# Nanobody design against an immunity protein 50

The target is immunity protein 50 of a polymorphic toxin system.

Target sequence, possibly a single domain: MSTADAYVPNELLSRLVGDRMYSVEFVVTDYVQFRFDGPPTGDGPVTLNCYVWPKVIYDGTIWQEVDLGYADALRKMTPGTVVSTSEQAGSGIRITLDTGVIILHPKTEEVDVEIADLTGFPDHEWMVWRPGEDIFEDLA

Starting nanobody, numbered sequentially along the chain: QVQLQESGGGLVQAGGSLRLSCVASGRTVSTDVLVWFRQAPGKERKFVAAIEVEQTYYAESVKGRFTISRDNAKNTVHLQMNSLKPEDTAVYYCHSIDLESYPNYWGKGTQVTVSS

Predicted starting complex, target first:
Amino acid sequence: MSTADAYVPNELLSRLVGDRMYSVEFVVTDYVQFRFDGPPTGDGPVTLNCYVWPKVIYDGTIWQEVDLGYADALRKMTPGTVVSTSEQAGSGIRITLDTGVIILHPKTEEVDVEIADLTGFPDHEWMVWRPGEDIFEDLA
Amino acid sequence: QVQLQESGGGLVQAGGSLRLSCVASGRTVSTDVLVWFRQAPGKERKFVAAIEVEQTYYAESVKGRFTISRDNAKNTVHLQMNSLKPEDTAVYYCHSIDLESYPNYWGKGTQVTVSS
Repeated sequence: MSTADAYVPNELLSRLVGDRMYSVEFVVTDYVQFRFDGPPTGDGPVTLNCYVWPKVIYDGTIWQEVDLGYADALRKMTPGTVVSTSEQAGSGIRITLDTGVIILHPKTEEVDVEIADLTGFPDHEWMVWRPGEDIFEDLA
Repeated sequence: QVQLQESGGGLVQAGGSLRLSCVASGRTVSTDVLVWFRQAPGKERKFVAAIEVEQTYYAESVKGRFTISRDNAKNTVHLQMNSLKPEDTAVYYCHSIDLESYPNYWGKGTQVTVSS
């Protein structure tokens, strides 16, 4: 899949559907990483690095990074099967699991250089989300 | 009380077709993510297909053979299964995720058996 002349929201991200999110890694003050494996992506890992903290929704409760219980919510969502994804201007990135939801929709002041990247597909396709570009053009 | 009821399972010969239905009661699921999972004996539950509004997703093993659809007037999701293989033998489960308040619901499952 190429990003040469045309960007199609959710085209690459939706390839995660059917994968298992099996790993959450906190690098405090830097990023959180999610790892995925499964039939659509092979043995993995396909890796999503978030350089801005996502909002997490688990069992009807919205958890933000500053909330005590945020890491527990992510742990309880893991492993989870990706059942849908969304990538939309004004709404950001959503990964819906059978166990919960991950939403990456930062405010302008939360972003410096990069919002997130997605890498590790067997065909070497990848994506980087930046403020002021693509579905995040409103953050410029 | 929210309930999901699957139907349409049964015994079918390889190459045949089967149509599963899942009827929701107790709430309207027209804006939910509706999902089919399946579980073969001794194996983990596996993703089969999902639909969010009109956007559809399929496991690679069923792509081109299975079609998920929703009938909002009947509060129902369907799975049309064509070109069935013995490997499709499993209990099929309906799953609903409410994107407004994020509870989720599971059906009790329906058996699909594909014989050689």

All structures and binding effects described here are predicted, and none has been measured.

## Round 1: Glu52Gln/Tyr57Val

Introducing Glu52Gln/Tyr57Val is predicted to lower binding, so the starting design remains the parent. Both positions lie in the binder's CDR2. Glu52 hydrogen-bonds to target Ser84 and forms a salt bridge with target Arg94. Tyr57 rests against target Val17 and Ser84 and hydrogen-bonds to the backbone of Thr85. The variant cannot be placed reliably on the target, and the two replacements cannot be judged separately here.

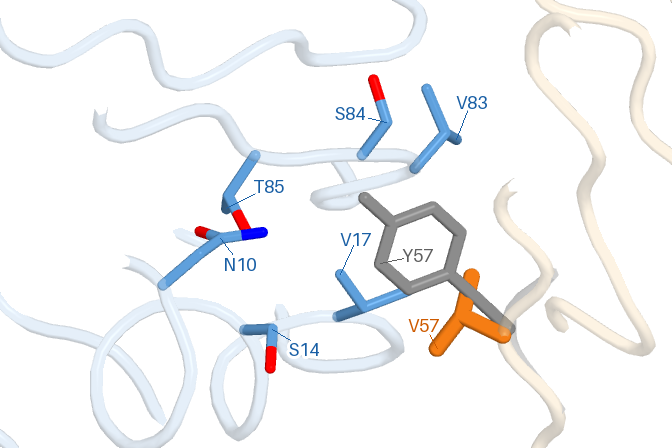
Tyr57Val, overlaid on the parent's pose, with the old side chain gray, the new one orange and target residues, including Val17, Ser84 and Thr85, blue. Only one of the repeated predictions is pictured each time, with dashes for its possible hydrogen bonds; only those that persist from model to model count as bonds in the text.

## Round 2: Glu52Gln

Swap in Glu52Gln alone and the nanobody ends up a weaker predicted binder, again without a dependable pose. Glutamine keeps the size of glutamate and can still hydrogen-bond, but it has no charge. This suggests that the salt bridge to target Arg94 matters, and Glu52 stays.

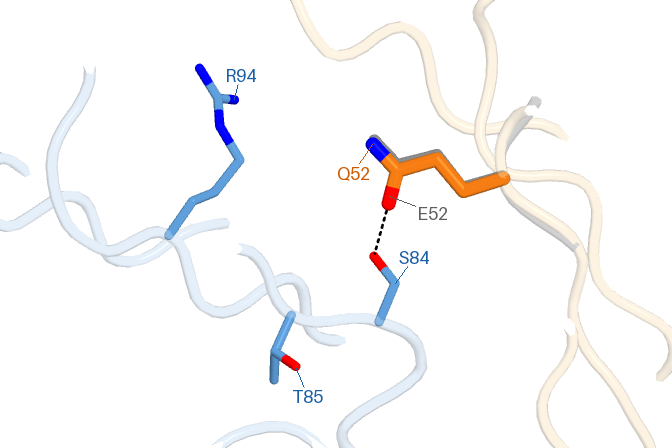
Glu52Gln with target Ser84, Thr85 and Arg94.

## Round 3: Leu99Phe

Should Leu99Phe be adopted, the target is expected to be held more weakly, so the parent stands. Leu99, in CDR3, only grazes target Arg94 and Thr96. With phenylalanine, no convincing complex emerges. A rigid ring may suit this spot less well than leucine does.

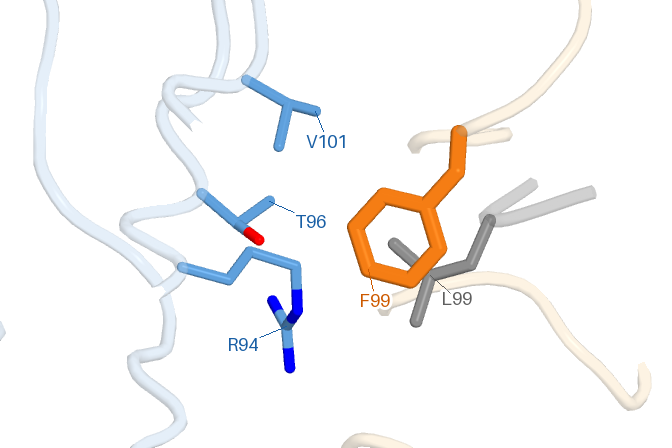
Leu99Phe with target Arg94, Thr96 and Val101.

## Round 4: His95Gly/Tyr102His

Variant His95Gly/Tyr102His shows a computed gain in affinity and becomes the parent. In CDR3, His95 brushes target Asp98, whereas Gly95 makes no lasting contact. Tyr102 lies against target Ile57 and Val101. The smaller His102 instead meets target Thr99 and Gly100, hydrogen-bonding to the backbone of the latter.

Binder Ser101 also gains a backbone-to-backbone hydrogen bond with target Gly60, while binder Ile97 loses its packing on target Thr96. CDR3 seems to settle differently, though neither replacement can take sole credit.

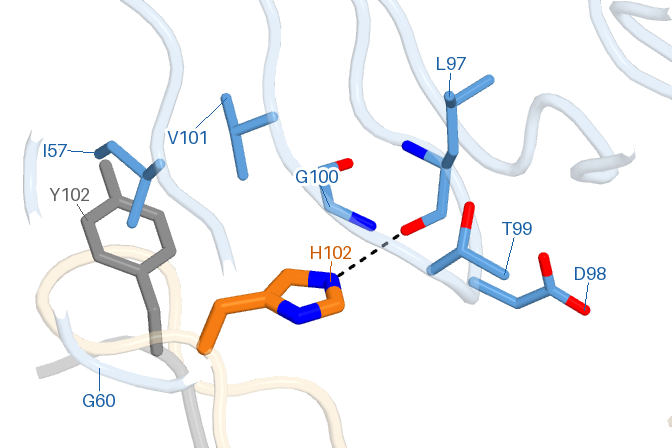
Tyr102His with target Ile57, Gly60, Thr99, Gly100 and Val101.

## Round 5: Val33Leu

The Val33Leu variant's modelled grip on the target is far looser than before, and it is dropped. Val33, in CDR1, lightly touches target Val83, Ser84 and Thr96 in this parent. Leucine adds just one carbon, yet the pose becomes uncertain. Light contact evidently need not mean spare room.

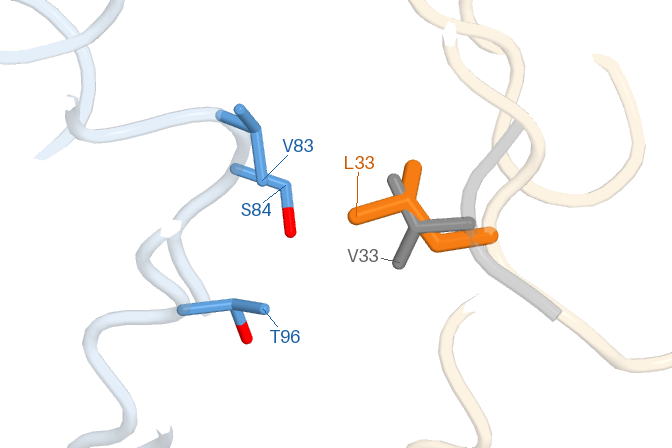
Val33Leu with target Val83, Ser84 and Thr96.

## Round 6: Val33Phe

Introducing Val33Phe is predicted to lower binding sharply, leaving the parent unchanged. Valine's light contacts give way to a complex with no reliable placement. Leucine and phenylalanine are both hydrophobic and both larger than valine, so size is the likely problem.

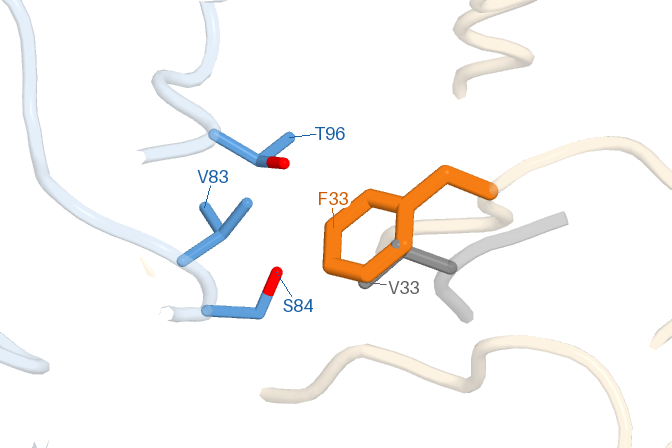
Val33Phe with target Val83, Ser84 and Thr96.

## Round 7: Val35Glu/Leu99Glu

Swap in Val35Glu/Leu99Glu and the predicted binding is far weaker, so neither is kept. Val35, in CDR1, sits against target Val83, and Leu99 by now packs against target Arg94 and Thr96. The variant has no trustworthy pose. Burying a charge against valine would be costly, and the nearby arginine apparently offers no rescue, but each replacement's share is unknown.

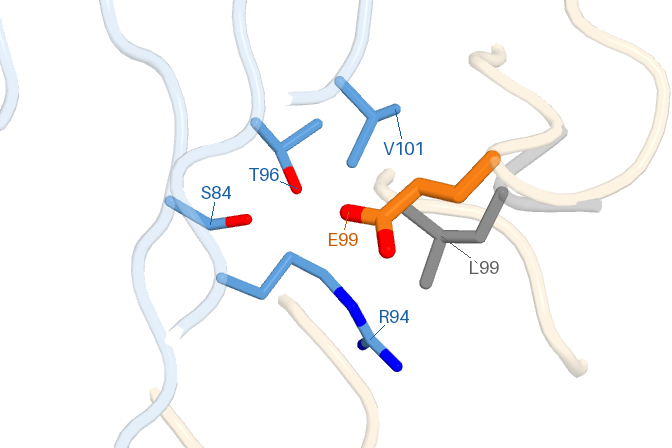
Leu99Glu, overlaid on the parent's pose, with target Ser84, Arg94, Thr96 and Val101.

## Round 8: Ala50Leu/Tyr57Thr

Should Ala50Leu/Tyr57Thr be adopted, the predicted hold on the target is much weaker, so the parent stays. Ala50, in CDR2, touches target Val83, where leucine may be too bulky. Threonine is probably too short to reproduce the bond from Tyr57 to the backbone of target Thr85. Either could explain why the variant finds no clear pose.

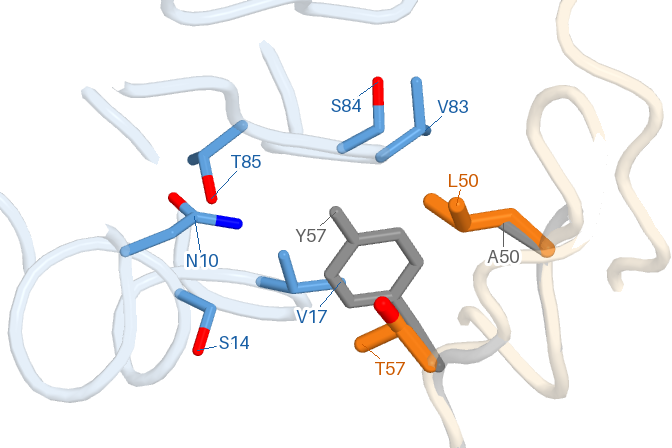
Ala50Leu/Tyr57Thr, overlaid on the parent's pose, with target Val17, Val83, Ser84 and Thr85.

## Round 9: His102Gly

Variant His102Gly brings a computed gain in affinity and is carried forward. The histidine's contacts with target Thr99 and Gly100 disappear, hydrogen bond included, and glycine merely skims target Ile57. Elsewhere, binder Ile97 regains its packing on target Thr96, and binder Trp106 meets target Asp98. Removing the side chain may free CDR3 to seat its other residues better, which would outweigh the lost bond.

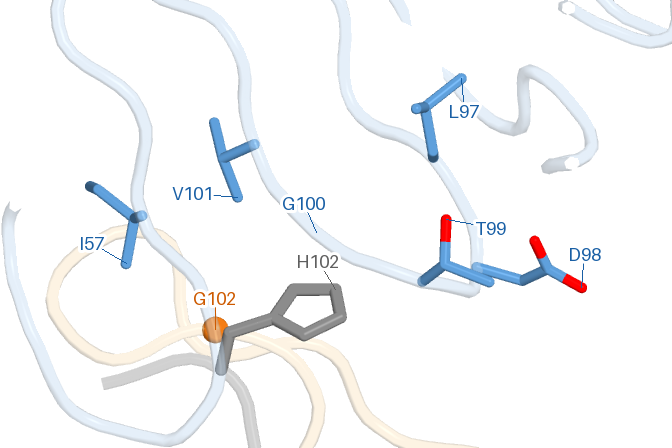
His102Gly with target Ile57, Asp98, Thr99 and Gly100.

## Round 10: Gly95His/Ile97Val

The Gly95His/Ile97Val variant's predicted grip is tighter than before, making it the new parent. Where Gly95 had no steady contact, the restored histidine packs against target Asp98 and hydrogen-bonds to its backbone, far more engagement than it had at the start. Val97 keeps the isoleucine's contacts with target Thr96 and Asp98. The new bond is a plausible source of the gain, but the smaller valine may contribute too.

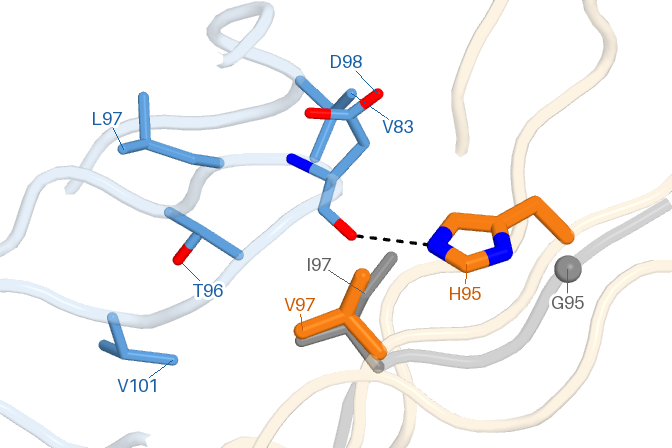
Gly95His/Ile97Val with target Thr96, Leu97 and Asp98.

## Round 11: Tyr57Lys

Introducing Tyr57Lys is expected to lower binding, and tyrosine is retained. Lysine still reaches target Val17 but loses the packing on Ser84 and the bond to the Thr85 backbone. Binder Ala50 also parts from target Val83, and binder Ser101 loses its bond to target Gly60. A flexible chain seems a poor substitute for a ring that holds a hydroxyl in place.

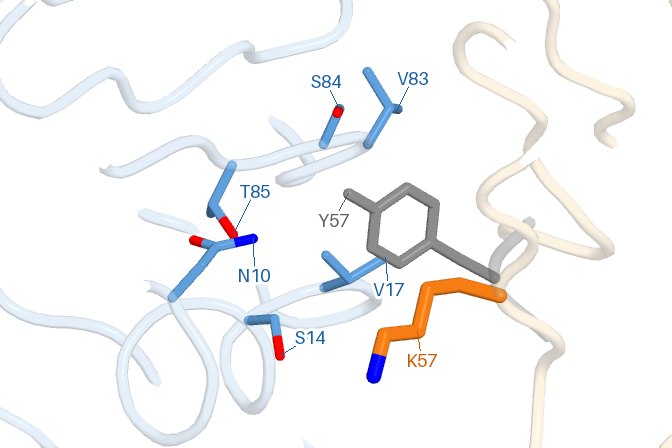
Tyr57Lys with target Val17, Ser84 and Thr85.

## Round 12: Pro103Leu

Swap in Pro103Leu and the nanobody ends up a stronger predicted binder, which becomes the parent. Pro103, in CDR3, lies against target Asp98, Thr99 and Gly100. Leucine instead lies against a different target loop, at Asp59 and Gly60. Its longer reach, or release from proline's backbone constraint, may explain the gain, which comes despite binder Ala50 losing contact with target Val83.

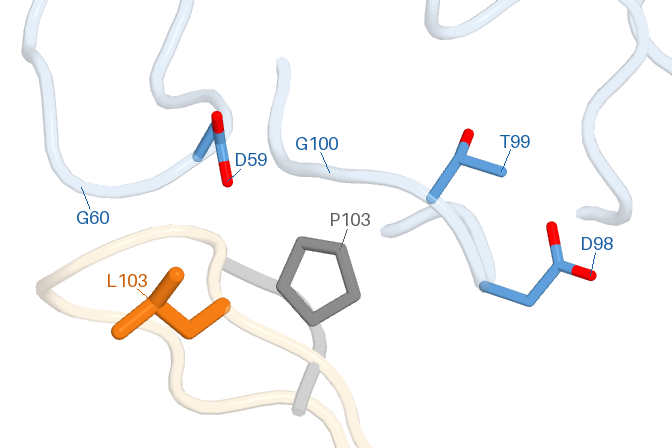
Pro103Leu with target Asp59, Gly60, Asp98, Thr99 and Gly100.

## Round 13: Val35Leu

Should Val35Leu be adopted, the target is predicted to be held far more weakly, so valine stays. Val35 packs against target Val83, whereas the leucine variant has no dependable pose. As at binder position 33, staying hydrophobic is not enough, and the fit appears to need a compact side chain.

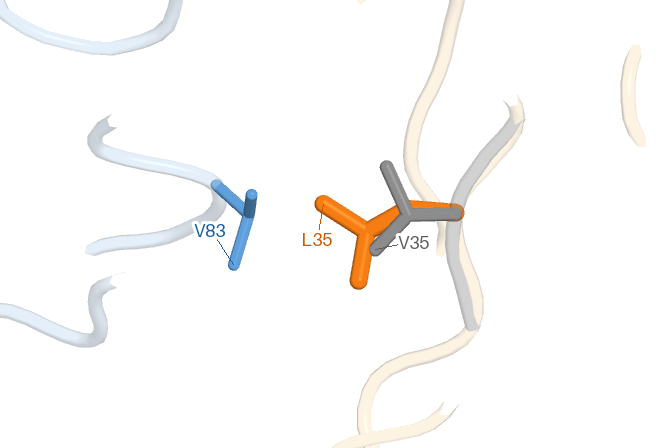
Val35Leu, overlaid on the parent's pose, with target Val83.

## Round 14: Tyr57Ile

Variant Tyr57Ile shows a large computed loss in affinity and is set aside. Like lysine, isoleucine keeps the contact with target Val17 but loses those with Ser84 and the Thr85 backbone. Hydrophobic contact with Val17 thus seems to be only part of what tyrosine supplies.

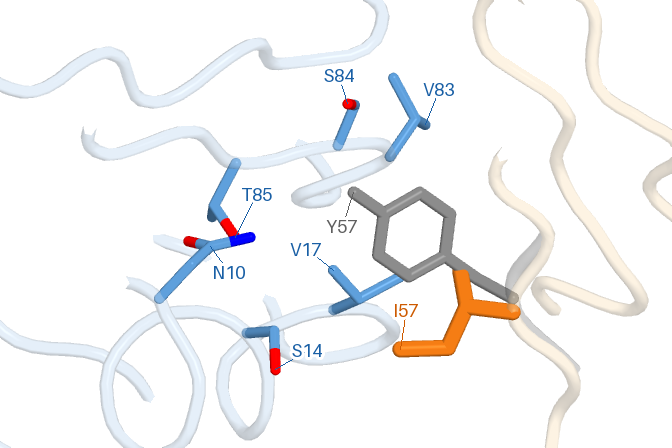
Tyr57Ile with target Val17, Ser84 and Thr85.

## Round 15: His95Tyr

The His95Tyr variant's modelled grip is far looser than before, and histidine is kept. Tyrosine preserves both the packing on target Asp98 and the bond to its backbone, although binder Val97 loses contact with that residue. The larger ring may disturb its neighbors, but the contacts do not account for so large a drop.

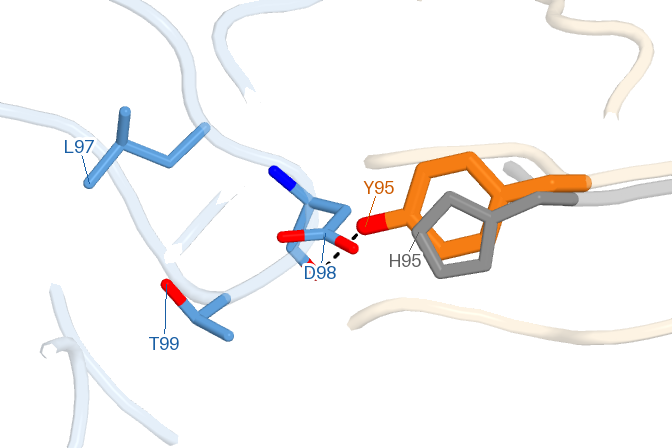
His95Tyr with target Leu97, Asp98 and Thr99.

## Round 16: Tyr57Leu/Glu100Pro

Introducing Tyr57Leu/Glu100Pro is predicted to lower binding greatly, so the parent stands. Leu57 keeps only the contact with target Val17, giving up Ser84 and the Thr85 bond. In CDR3, Glu100 and Pro100 both just graze target Ile57. The loss resembles that of Tyr57Ile, though proline may add a cost of its own.

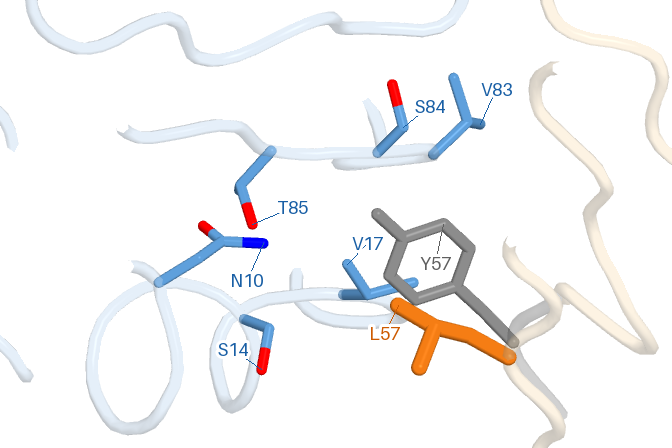
Tyr57Leu with target Val17, Ser84 and Thr85.

## The final design

The best design is the parent from round 12. It differs from the start by Ile97Val/Tyr102Gly/Pro103Leu, all in CDR3, with His95 removed and later restored. It is predicted to bind far better than the start, and its interface is modelled with confidence.

Final sequence: QVQLQESGGGLVQAGGSLRLSCVASGRTVSTDVLVWFRQAPGKERKFVAAIEVEQTYYAESVKGRFTISRDNAKNTVHLQMNSLKPEDTAVYYCHSVDLESGLNYWGKGTQVTVSS

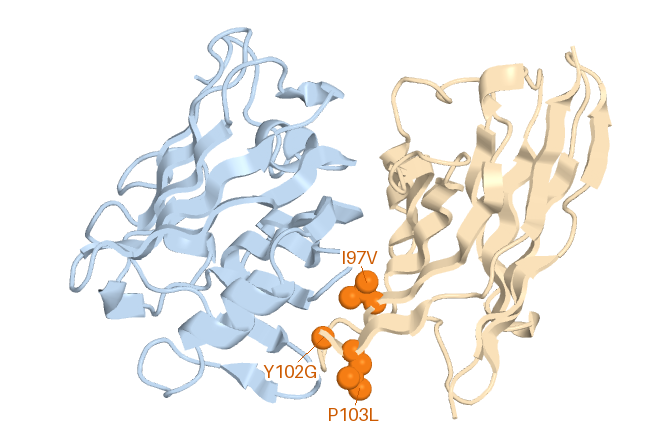
The final complex, with the target pale blue, the binder pale orange and the side chains that differ from the start as orange spheres.

## What this target wants from a binder

Around target Val83, the predictions favor compact hydrophobic side chains: valine at binder positions 33 and 35. Framework Phe37 and Phe47 also cover this surface, though neither was varied. In CDR2, they favor the charge of Glu52 facing target Arg94, and the ring and hydroxyl of Tyr57, which spans target Val17, Ser84 and Thr85.

In CDR3, the favored combination is His95 and Val97 at target Asp98, Leu99 against target Arg94 and Thr96, glycine at 102, and Leu103 against target Asp59 and Gly60. Binder Ser101 and Asn104 add hydrogen bonds to the backbones of target Gly60 and Asp98, respectively.

The predictions argue against extra bulk at binder positions 33 and 35, tyrosine at 95, phenylalanine at 99, neutralizing Glu52, and trading Tyr57 for a non-aromatic side chain.